Designing a minibinder against a green algal NUDIX hydrolase

Let's begin with the surface that the binder covers. Our target is a NUDIX hydrolase from core chlorophytes, and the site runs across short helical stretches, loops and a little strand, mixing hydrophobic side chains with acidic ones and exposed backbone. An 85-residue helical minibinder meets it mainly with its second and third helices. Nothing here comes from a binding experiment: every structure and every effect is a computed prediction.

Here is the target: MAEGGHTYKWPRPSLTVDAVIVAAPESGSSAKLLLIQRKHDPFAGAWALPGGFVDENEPLDQAAARELQEETGVNPVDVLLTQVGAFGDPGRDPRGWCVSVAYAALVPTTELGVQAADDAEAAHWYDMQQLPKLAFDHKLIVRTALRHLAGQEAVQQRAGLRDQLAAAAEKLEGPWQERAPRKVGTEDRTTHAVRDM

And here is the starting binder: GEEREFERLIRALERLARDPFIGPLSRLVVQTLLEQVDSARRIPNPRIRRRALRFVSELVQRHSELIRRAIRARRRAARRGGGRR

This is the structural model for those sequences.
């Protein structure tokens, strides 16, 4: 048996965090979203939120800060992350049963020392109105985070920013689930879970 | 001890939130910091909680300095009300 570890009686999901970092200069420049380009499958070469698995006994806030720094070089004390919600639809991650806790931050500048590192091929600030196709369910995560940020009192008092975030969220409407028809038979989900580990 | 440290962080943040010259972005930062302090405070494992306290203390220190600078600038602007009255 595992000495010093935990033995679980029941199946459990993997836990990840993802960070939605929005740069919104006071000057009125267009808002931008920080994305990384994935190095590995699934979705190798696709754009995604910075994030990754939560380490054993790691607080969720610290996991989000650590993954942001590891993948983008951003110093976590320069970014104030707030929790948006949990995203756990079965099948959202083709690797297996995975729940992600998403975080968001509004920053006043893109000048945060962004440099792709670790498992990221590239890191880039995308114009909020012209986002690339996103990996996993990150379309839903970003949409939810933008609406969360737009609903905050401080953002409501900045009509230009509020409208930009709302418009970007509207462009992320539409199904991310149910776009592809289910494969014939019931084996696909059961088989994927077994094969994934 | 450790509980006293959490209480000091909370009181300092609440004092900033009550400043009449705090701006809307700074107020959001204070609210976010209070949430993170509270989250750290609730960690039951003492070793993990102490590490979290160190992190949130640095975070509070960094952003409180920025907030105080913003408050001072807004206060100075209000006193000069149109600059060259």
């Amino acid at each position: 048996m595992a000495e010093g570890g935990h033995t679980y009686k029941w199946p459990r999901p993997s836990l990840t965090v993802d960070a939605v970092i929005v740069a919104a200069p006071e000057s009125g420049s267009s808002a931008k979203l920080l994305l990384i380009q994935r190095k590995h499958d699934p979705f190798a070469g696709a754009w995604a939120l910075p994030g990754g698995f939560v380490d054993e006994n790691e607080p969720l806030d610290q996991a989000a800060a650590r993954e942001l720094q590891e993948e983008t070089g951003v110093n976590p004390v320069d970014v104030l992350l707030t929790q948006v919600g949990a995203f756990g639809d079965p099948g959202r991650d083709p690797r297996g049963w995975c729940v992600s806790v998403a975080y968001a931050a509004l920053v006043p500048t893109t000048e945060l020392g962004v440099q792709a590192a670790d498992d990221a091929e590239a890191a880039h600030w995308y114009d909020m109105q012209q986002l690339p196709k996103l990996a996993f369910d990150h379309k839903l995560i970003v949409r939810t985070a933008l609406r969360h940020l737009a609903g905050q009192e401080a953002v409501q008092q900045r009509a230009g920013l509020r409208d930009q975030l709302a418009a970007a969220a509207e462009k992320l409407e539409g199904p991310w689930q149910e776009r592809a028809p289910r494969k014939v038979g019931t084996e696909d989900r059961t088989t994927h879970a077994v094969r994934d580990m | 001890g450790e509980e006293r440290e959490f209480e000091r962080l909370i009181r300092a943040l609440e004092r900033l939130a009550r400043d009449p010259f705090i701006g809307p972005l700074s107020r959001l930062v204070v609210q976010t910091l209070l949430e993170q302090v509270d989250s750290a405070r609730r960690i039951p494992n003492p070793r993990i909680r102490r590490r979290a306290l160190r992190f949130v203390s640095e975070l509070v220190q960094r952003h409180s300095e920025l907030i105080r600078r913003a408050i001072r600038a807004r206060r100075r602007a209000a006193r000069r009300g149109g600059g060259r009255r």

Each candidate mutates the binder and is compared with the baseline, the best design we have at that point.

1. For the variant with Leu25Ile and Gln36Glu, the interface is predicted to bind worse. In the baseline these helix 2 residues rest against the target's Ala154 and hydrogen-bond to its Leu81 backbone, respectively. The candidate cannot be placed reliably, so we have no new contacts to read. A negative charge near the target's Asp61 may be unwelcome, but we can't separate the two mutations.

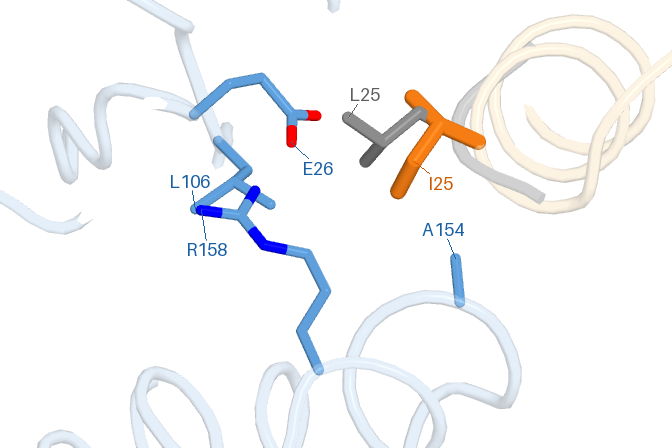
Leu25Ile, laid onto the earlier design's pose near the target's Leu106, Ala154 and Arg158, with the old side chain gray, the new one orange and target residues blue. Dashes in these pictures mark polar contacts in a single prediction; the text goes by what most predictions agree on, which may be fewer bonds.

2. The modelled interface after Leu59Ala is plausibly less stable. Leu59, on helix 3, lies against the target's Val77 and Leu80, and with alanine no dependable binding position emerges. The likely reason is that a lone methyl group cannot cover that hydrophobic patch.

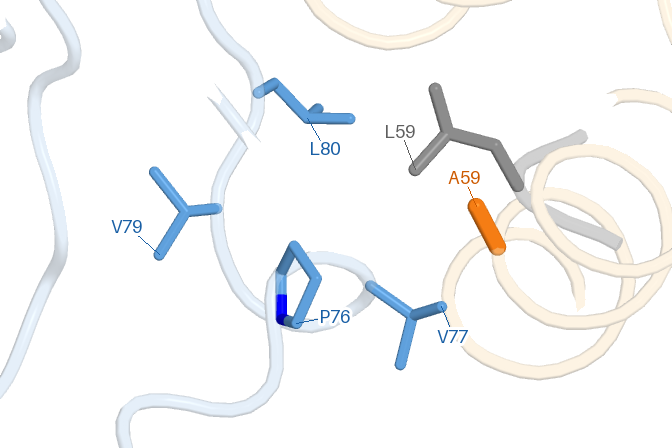
Leu59Ala beside the target's Pro76, Val77, Val79 and Leu80.

3. The thing to know about Val29Ala is that it is predicted to strengthen the interaction. Valine on helix 2 presses against the target's Leu80, whereas alanine only grazes it. Meanwhile the binder's His63 picks up contact with the target's Asp78, so perhaps the smaller residue lets the helices settle more comfortably. This becomes our baseline.

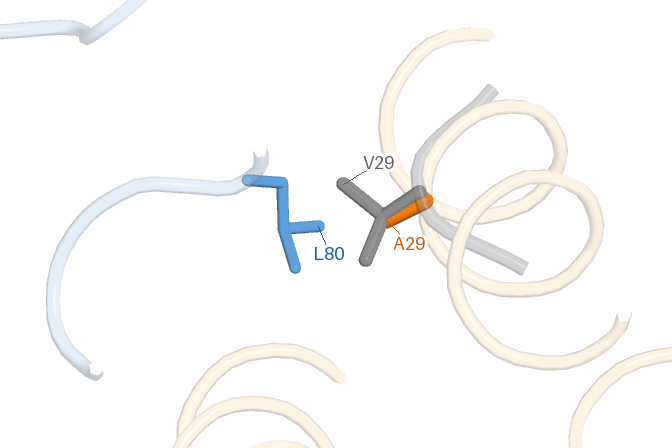
Val29Ala next to the target's Leu80.

4. When Ala70Asp is introduced, the computed complex is essentially no different. Neither residue at this helix 3 position makes lasting contact with the target, which probably explains why the added charge matters so little. We keep alanine.

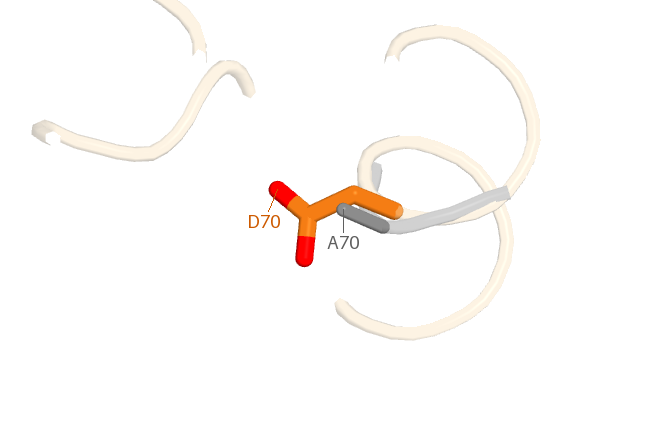
Ala70Asp, with no target residue near enough to draw.

5. With Ala29Leu and Phe55Ala together, the interface is expected to bind far worse. In the baseline, Ala29 brushes the target's Leu80, and Phe55 on helix 3 spreads over its Gln62, Ala65, Pro76 and Val77. The candidate has no trustworthy pose. Crowding at 29, a hollow at 55, or both could be responsible.

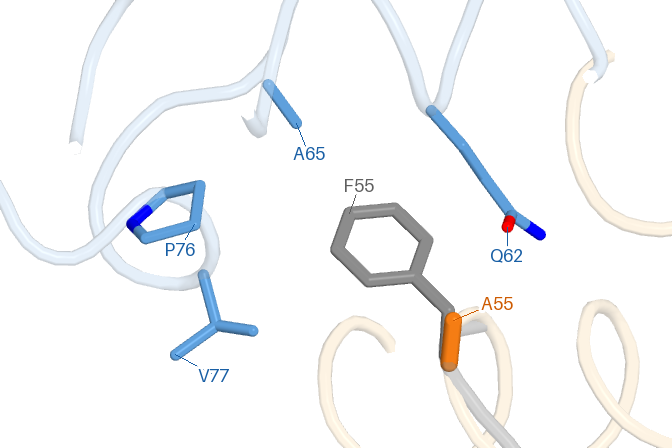
Phe55Ala, laid onto the earlier design's pose, with the target's Gln62, Ala65, Pro76 and Val77.

6. After Phe55Ser, the predicted interface is plausibly less stable. Of the surface that phenylalanine covers, serine retains just a faint touch on the target's Gln62. This time the position changes alone, and we can infer that a small polar side chain is a poor substitute for hydrophobic bulk here.

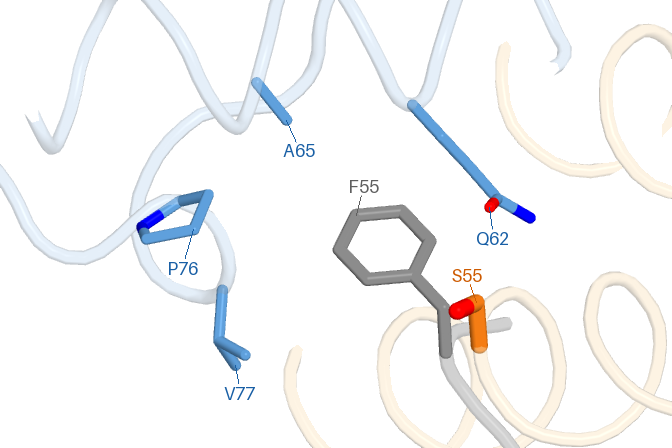
Phe55Ser facing the target's Gln62, Ala65, Pro76 and Val77.

7. What to know about His63Phe is that it weakens the modelled interaction. His63, on helix 3, hydrogen-bonds to the backbone of the target's Val77 and lies against Asp78, Val79 and Leu80. Phenylalanine touches all of these, but its ring has no nitrogen to donate a hydrogen bond. Packing alone apparently doesn't make up for that.

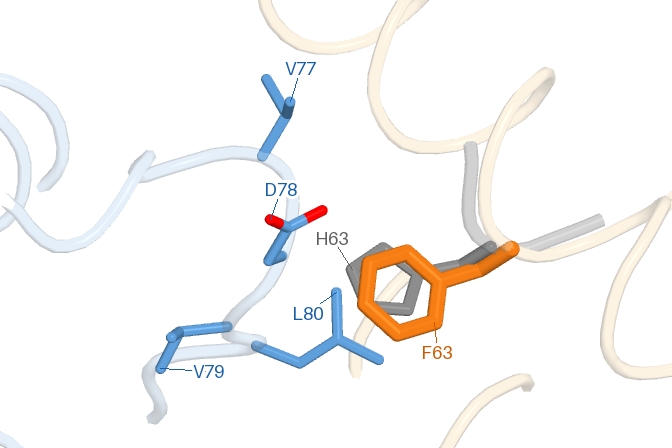
His63Phe alongside the target's Val77, Asp78, Val79 and Leu80.

8. When Arg62Thr is introduced, the complex is predicted to be weaker. The binder's Arg62, on helix 3, leans on the target's Val77 and forms a salt bridge with Asp78. Threonine, short and neutral, hardly reaches either, and the binder's His63 loses its contact with Asp78 as well. Length and positive charge both seem useful here.

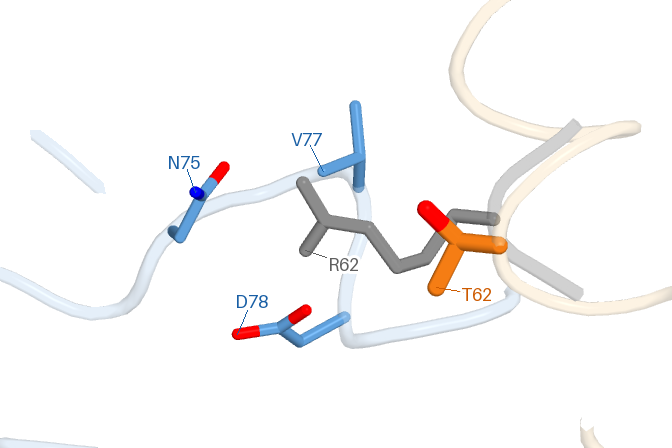
Arg62Thr with the target's Asn75, Val77 and Asp78.

9. For the variant with Gln36Lys and Ala52Ser, the interface is predicted to bind better. Lysine keeps glutamine's hydrogen bond to the target's Leu81 backbone, adds a salt bridge with Asp61 and lies along Leu80. On helix 3, serine turns alanine's glancing contact with the target's Gln62 into a hydrogen bond. Both changes make chemical sense, though we can't divide the credit. Both go into the baseline.

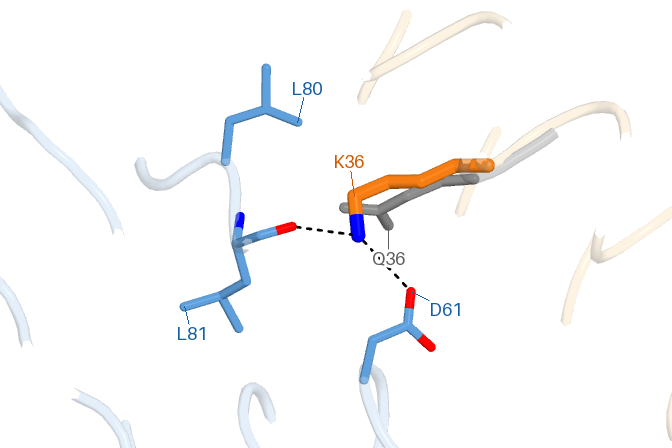
Gln36Lys among the target's Asp61, Leu80 and Leu81.

10. The computed interface after Thr32Lys and Ile48Asn is plausibly far less stable. On helix 2, lysine touches the target's Leu80 and Thr82, just as threonine does. On helix 3, isoleucine sits against the target's Asn57 and Pro59, while asparagine leaves Pro59 and scarcely meets Asn57. That lost hydrophobic cover is a suspect, but a long, charged residue at 32 could also carry a cost.

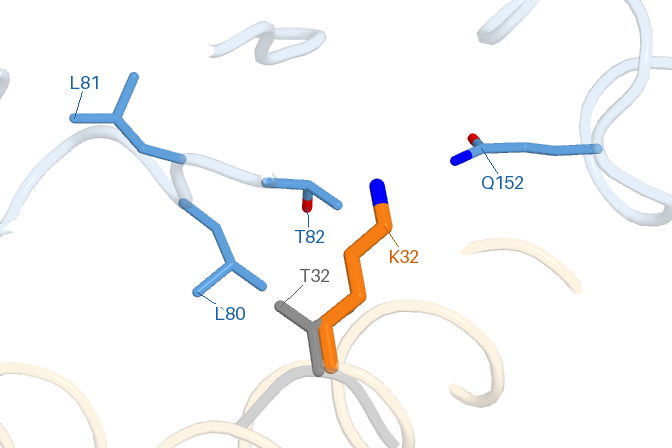
Thr32Lys near the target's Leu80, Leu81, Thr82 and Gln152.

11. The point about Leu25Phe is that it strengthens the predicted interaction. Leucine contacts only the target's Ala154, and phenylalanine extends that to Val155 and Arg158. The broad ring probably buries more nonpolar surface at this end of the site. We carry Phe25 forward in the baseline.

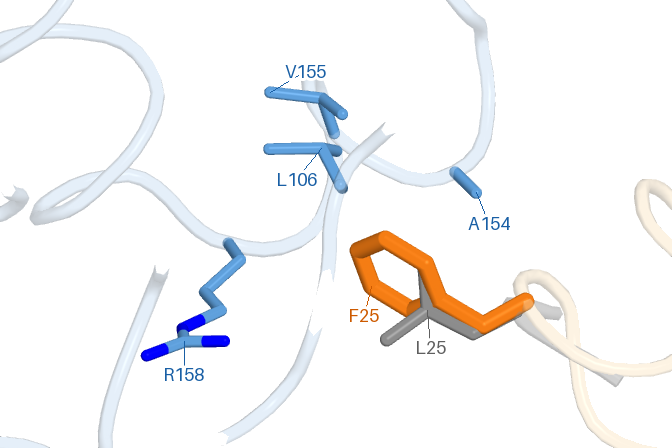
Leu25Phe with the target's Leu106, Ala154, Val155 and Arg158.

12. When Lys36Phe is introduced, the modelled complex is far weaker. The salt bridge to the target's Asp61 and the hydrogen bond to its Leu81 backbone both disappear, leaving a ring resting on Asp61. Presumably an acid and a backbone carbonyl are poorly served by a neighbor that offers neither charge nor a hydrogen bond.

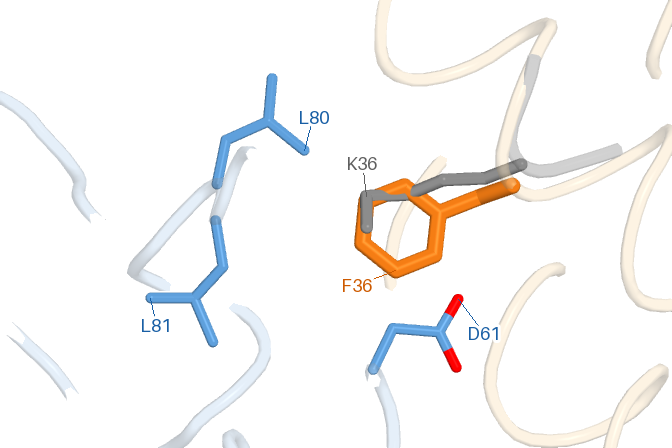
Lys36Phe beside the target's Asp61, Leu80 and Leu81.

13. For the Ser52His variant, the interface is expected to bind worse. Serine hydrogen-bonds to the target's Gln62. Histidine does too, while adding a hydrogen bond to Asp61 and packing against Pro59 and Gln62. So the contacts don't account for the result. The ring may be too bulky for the space, but that is a guess.

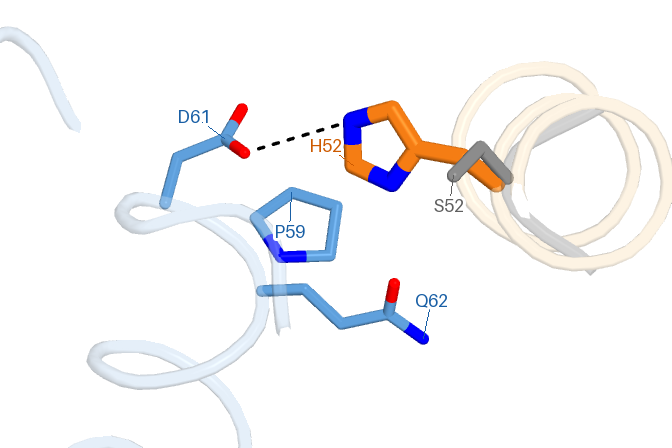
Ser52His with the target's Pro59, Asp61 and Gln62.

14. After His63Trp, the predicted interface is plausibly as stable as before. Tryptophan preserves the hydrogen bond to the target's Val77 backbone and widens the packing from Leu80 to include Asp78 and Val79. The binder's Phe55 also gains contact with the target's Pro76. Set beside the phenylalanine candidate, this suggests that a ring able to donate a hydrogen bond matters more than extra surface. Histidine stays.

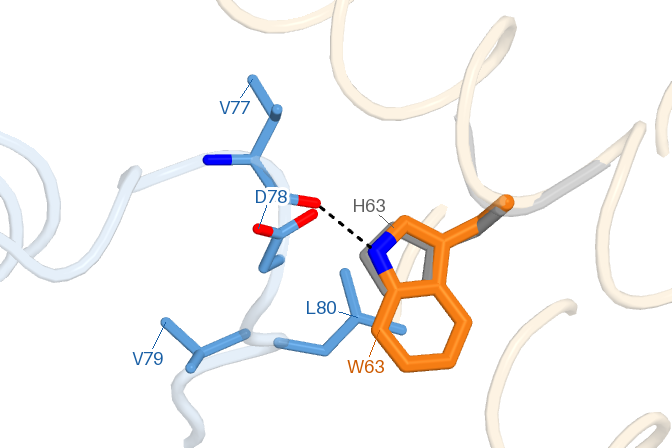
His63Trp against the target's Val77, Asp78, Val79 and Leu80.

15. The thing to know about Lys36Arg is that it is computed to weaken the interaction. Arginine keeps the salt bridge with the target's Asp61 and the hydrogen bond to Leu81, and it also packs against Asp61. The contacts offer no clear explanation. Positive charge is apparently not the whole story, and lysine's compact tip may simply fit better.

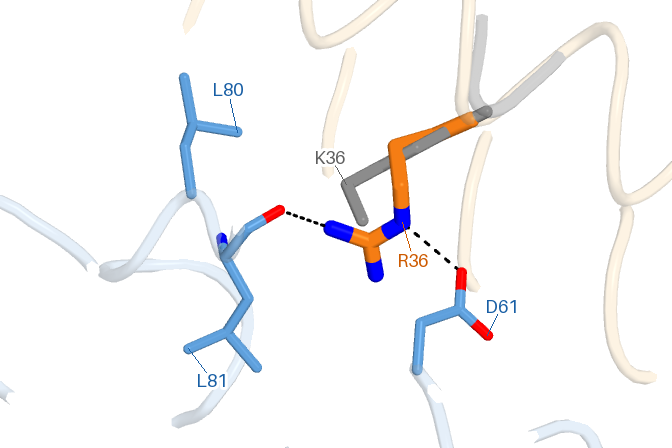
Lys36Arg near the target's Asp61, Leu80 and Leu81.

16. When Phe55Ile is introduced, the predicted complex is about the same. In this baseline, phenylalanine touches the target's Gln62 and Ala65, and isoleucine keeps only Gln62. Recalling serine, we can infer that the position needs a sizeable hydrophobic side chain, though not necessarily an aromatic one. We keep Phe55.

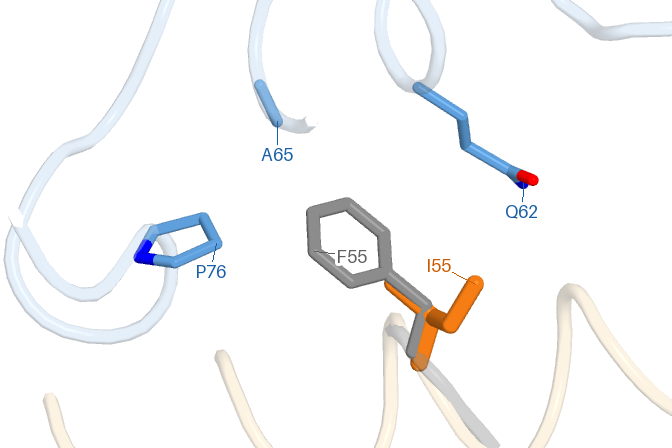
Phe55Ile facing the target's Gln62, Ala65 and Pro76.

17. For the Arg84Ile variant, the interface is predicted to bind no differently. This residue sits at the far end of helix 3, where neither side chain steadily touches the target, so swapping charge for hydrophobicity probably has little to act on. The baseline stands.

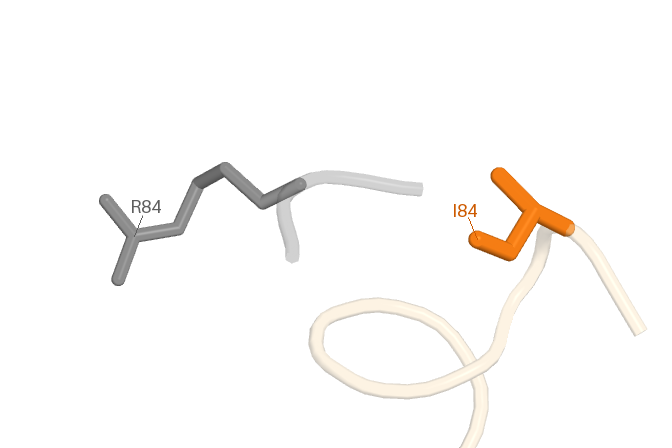
Arg84Ile, with the old binder laid onto the new pose and no target residue close enough to draw.

That leaves candidate 11 as the best design overall, carrying Leu25Phe, Val29Ala, Gln36Lys and Ala52Ser. It is predicted to bind far better than the starting design, and its interface is modelled with confidence.

Here is its sequence: GEEREFERLIRALERLARDPFIGPFSRLAVQTLLEKVDSARRIPNPRIRRRSLRFVSELVQRHSELIRRAIRARRRAARRGGGRR

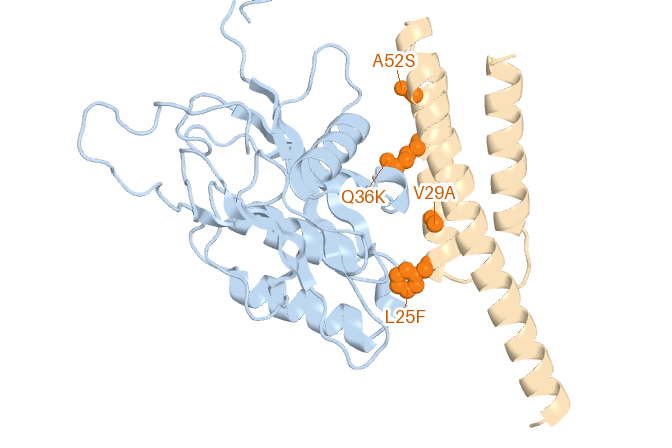
The whole final complex, with the target pale blue, the binder pale orange and the side chains that differ from the start as orange spheres.

So what does this target want from a binder? On helix 2, the predictions favor a broad hydrophobic ring at 25, against the target's Ala154, Val155 and Arg158, and a small residue at 29. At 36 they favor lysine, linking the target's Asp61 and Leu81 backbone. The binder's Pro24, Leu28 and Leu33 add packing, although we haven't varied them.

On helix 3, they favor substantial hydrophobic side chains at 55 and 59, over the target's Gln62 and Val77, respectively. They favor arginine at 62 to pair with the target's Asp78, and histidine or tryptophan at 63 to hydrogen-bond to its Val77 backbone. Serine suits 52, opposite the target's Gln62, though its benefit is seen only together with Lys36. Thr32 and Ile48 are likewise best retained, on the evidence of a joint change.

The things to avoid, by these predictions, are cutting 55, 59 or 62 down to small residues, putting phenylalanine at 36 or 63, and assuming that more contacts mean tighter binding, as histidine at 52 and arginine at 36 illustrate. Positions 70 and 84 make little difference with the substitutions tried. What the predictions favor is hydrophobic cover where there is room for it, with well-fitting polar partners for the target's acids and exposed backbone.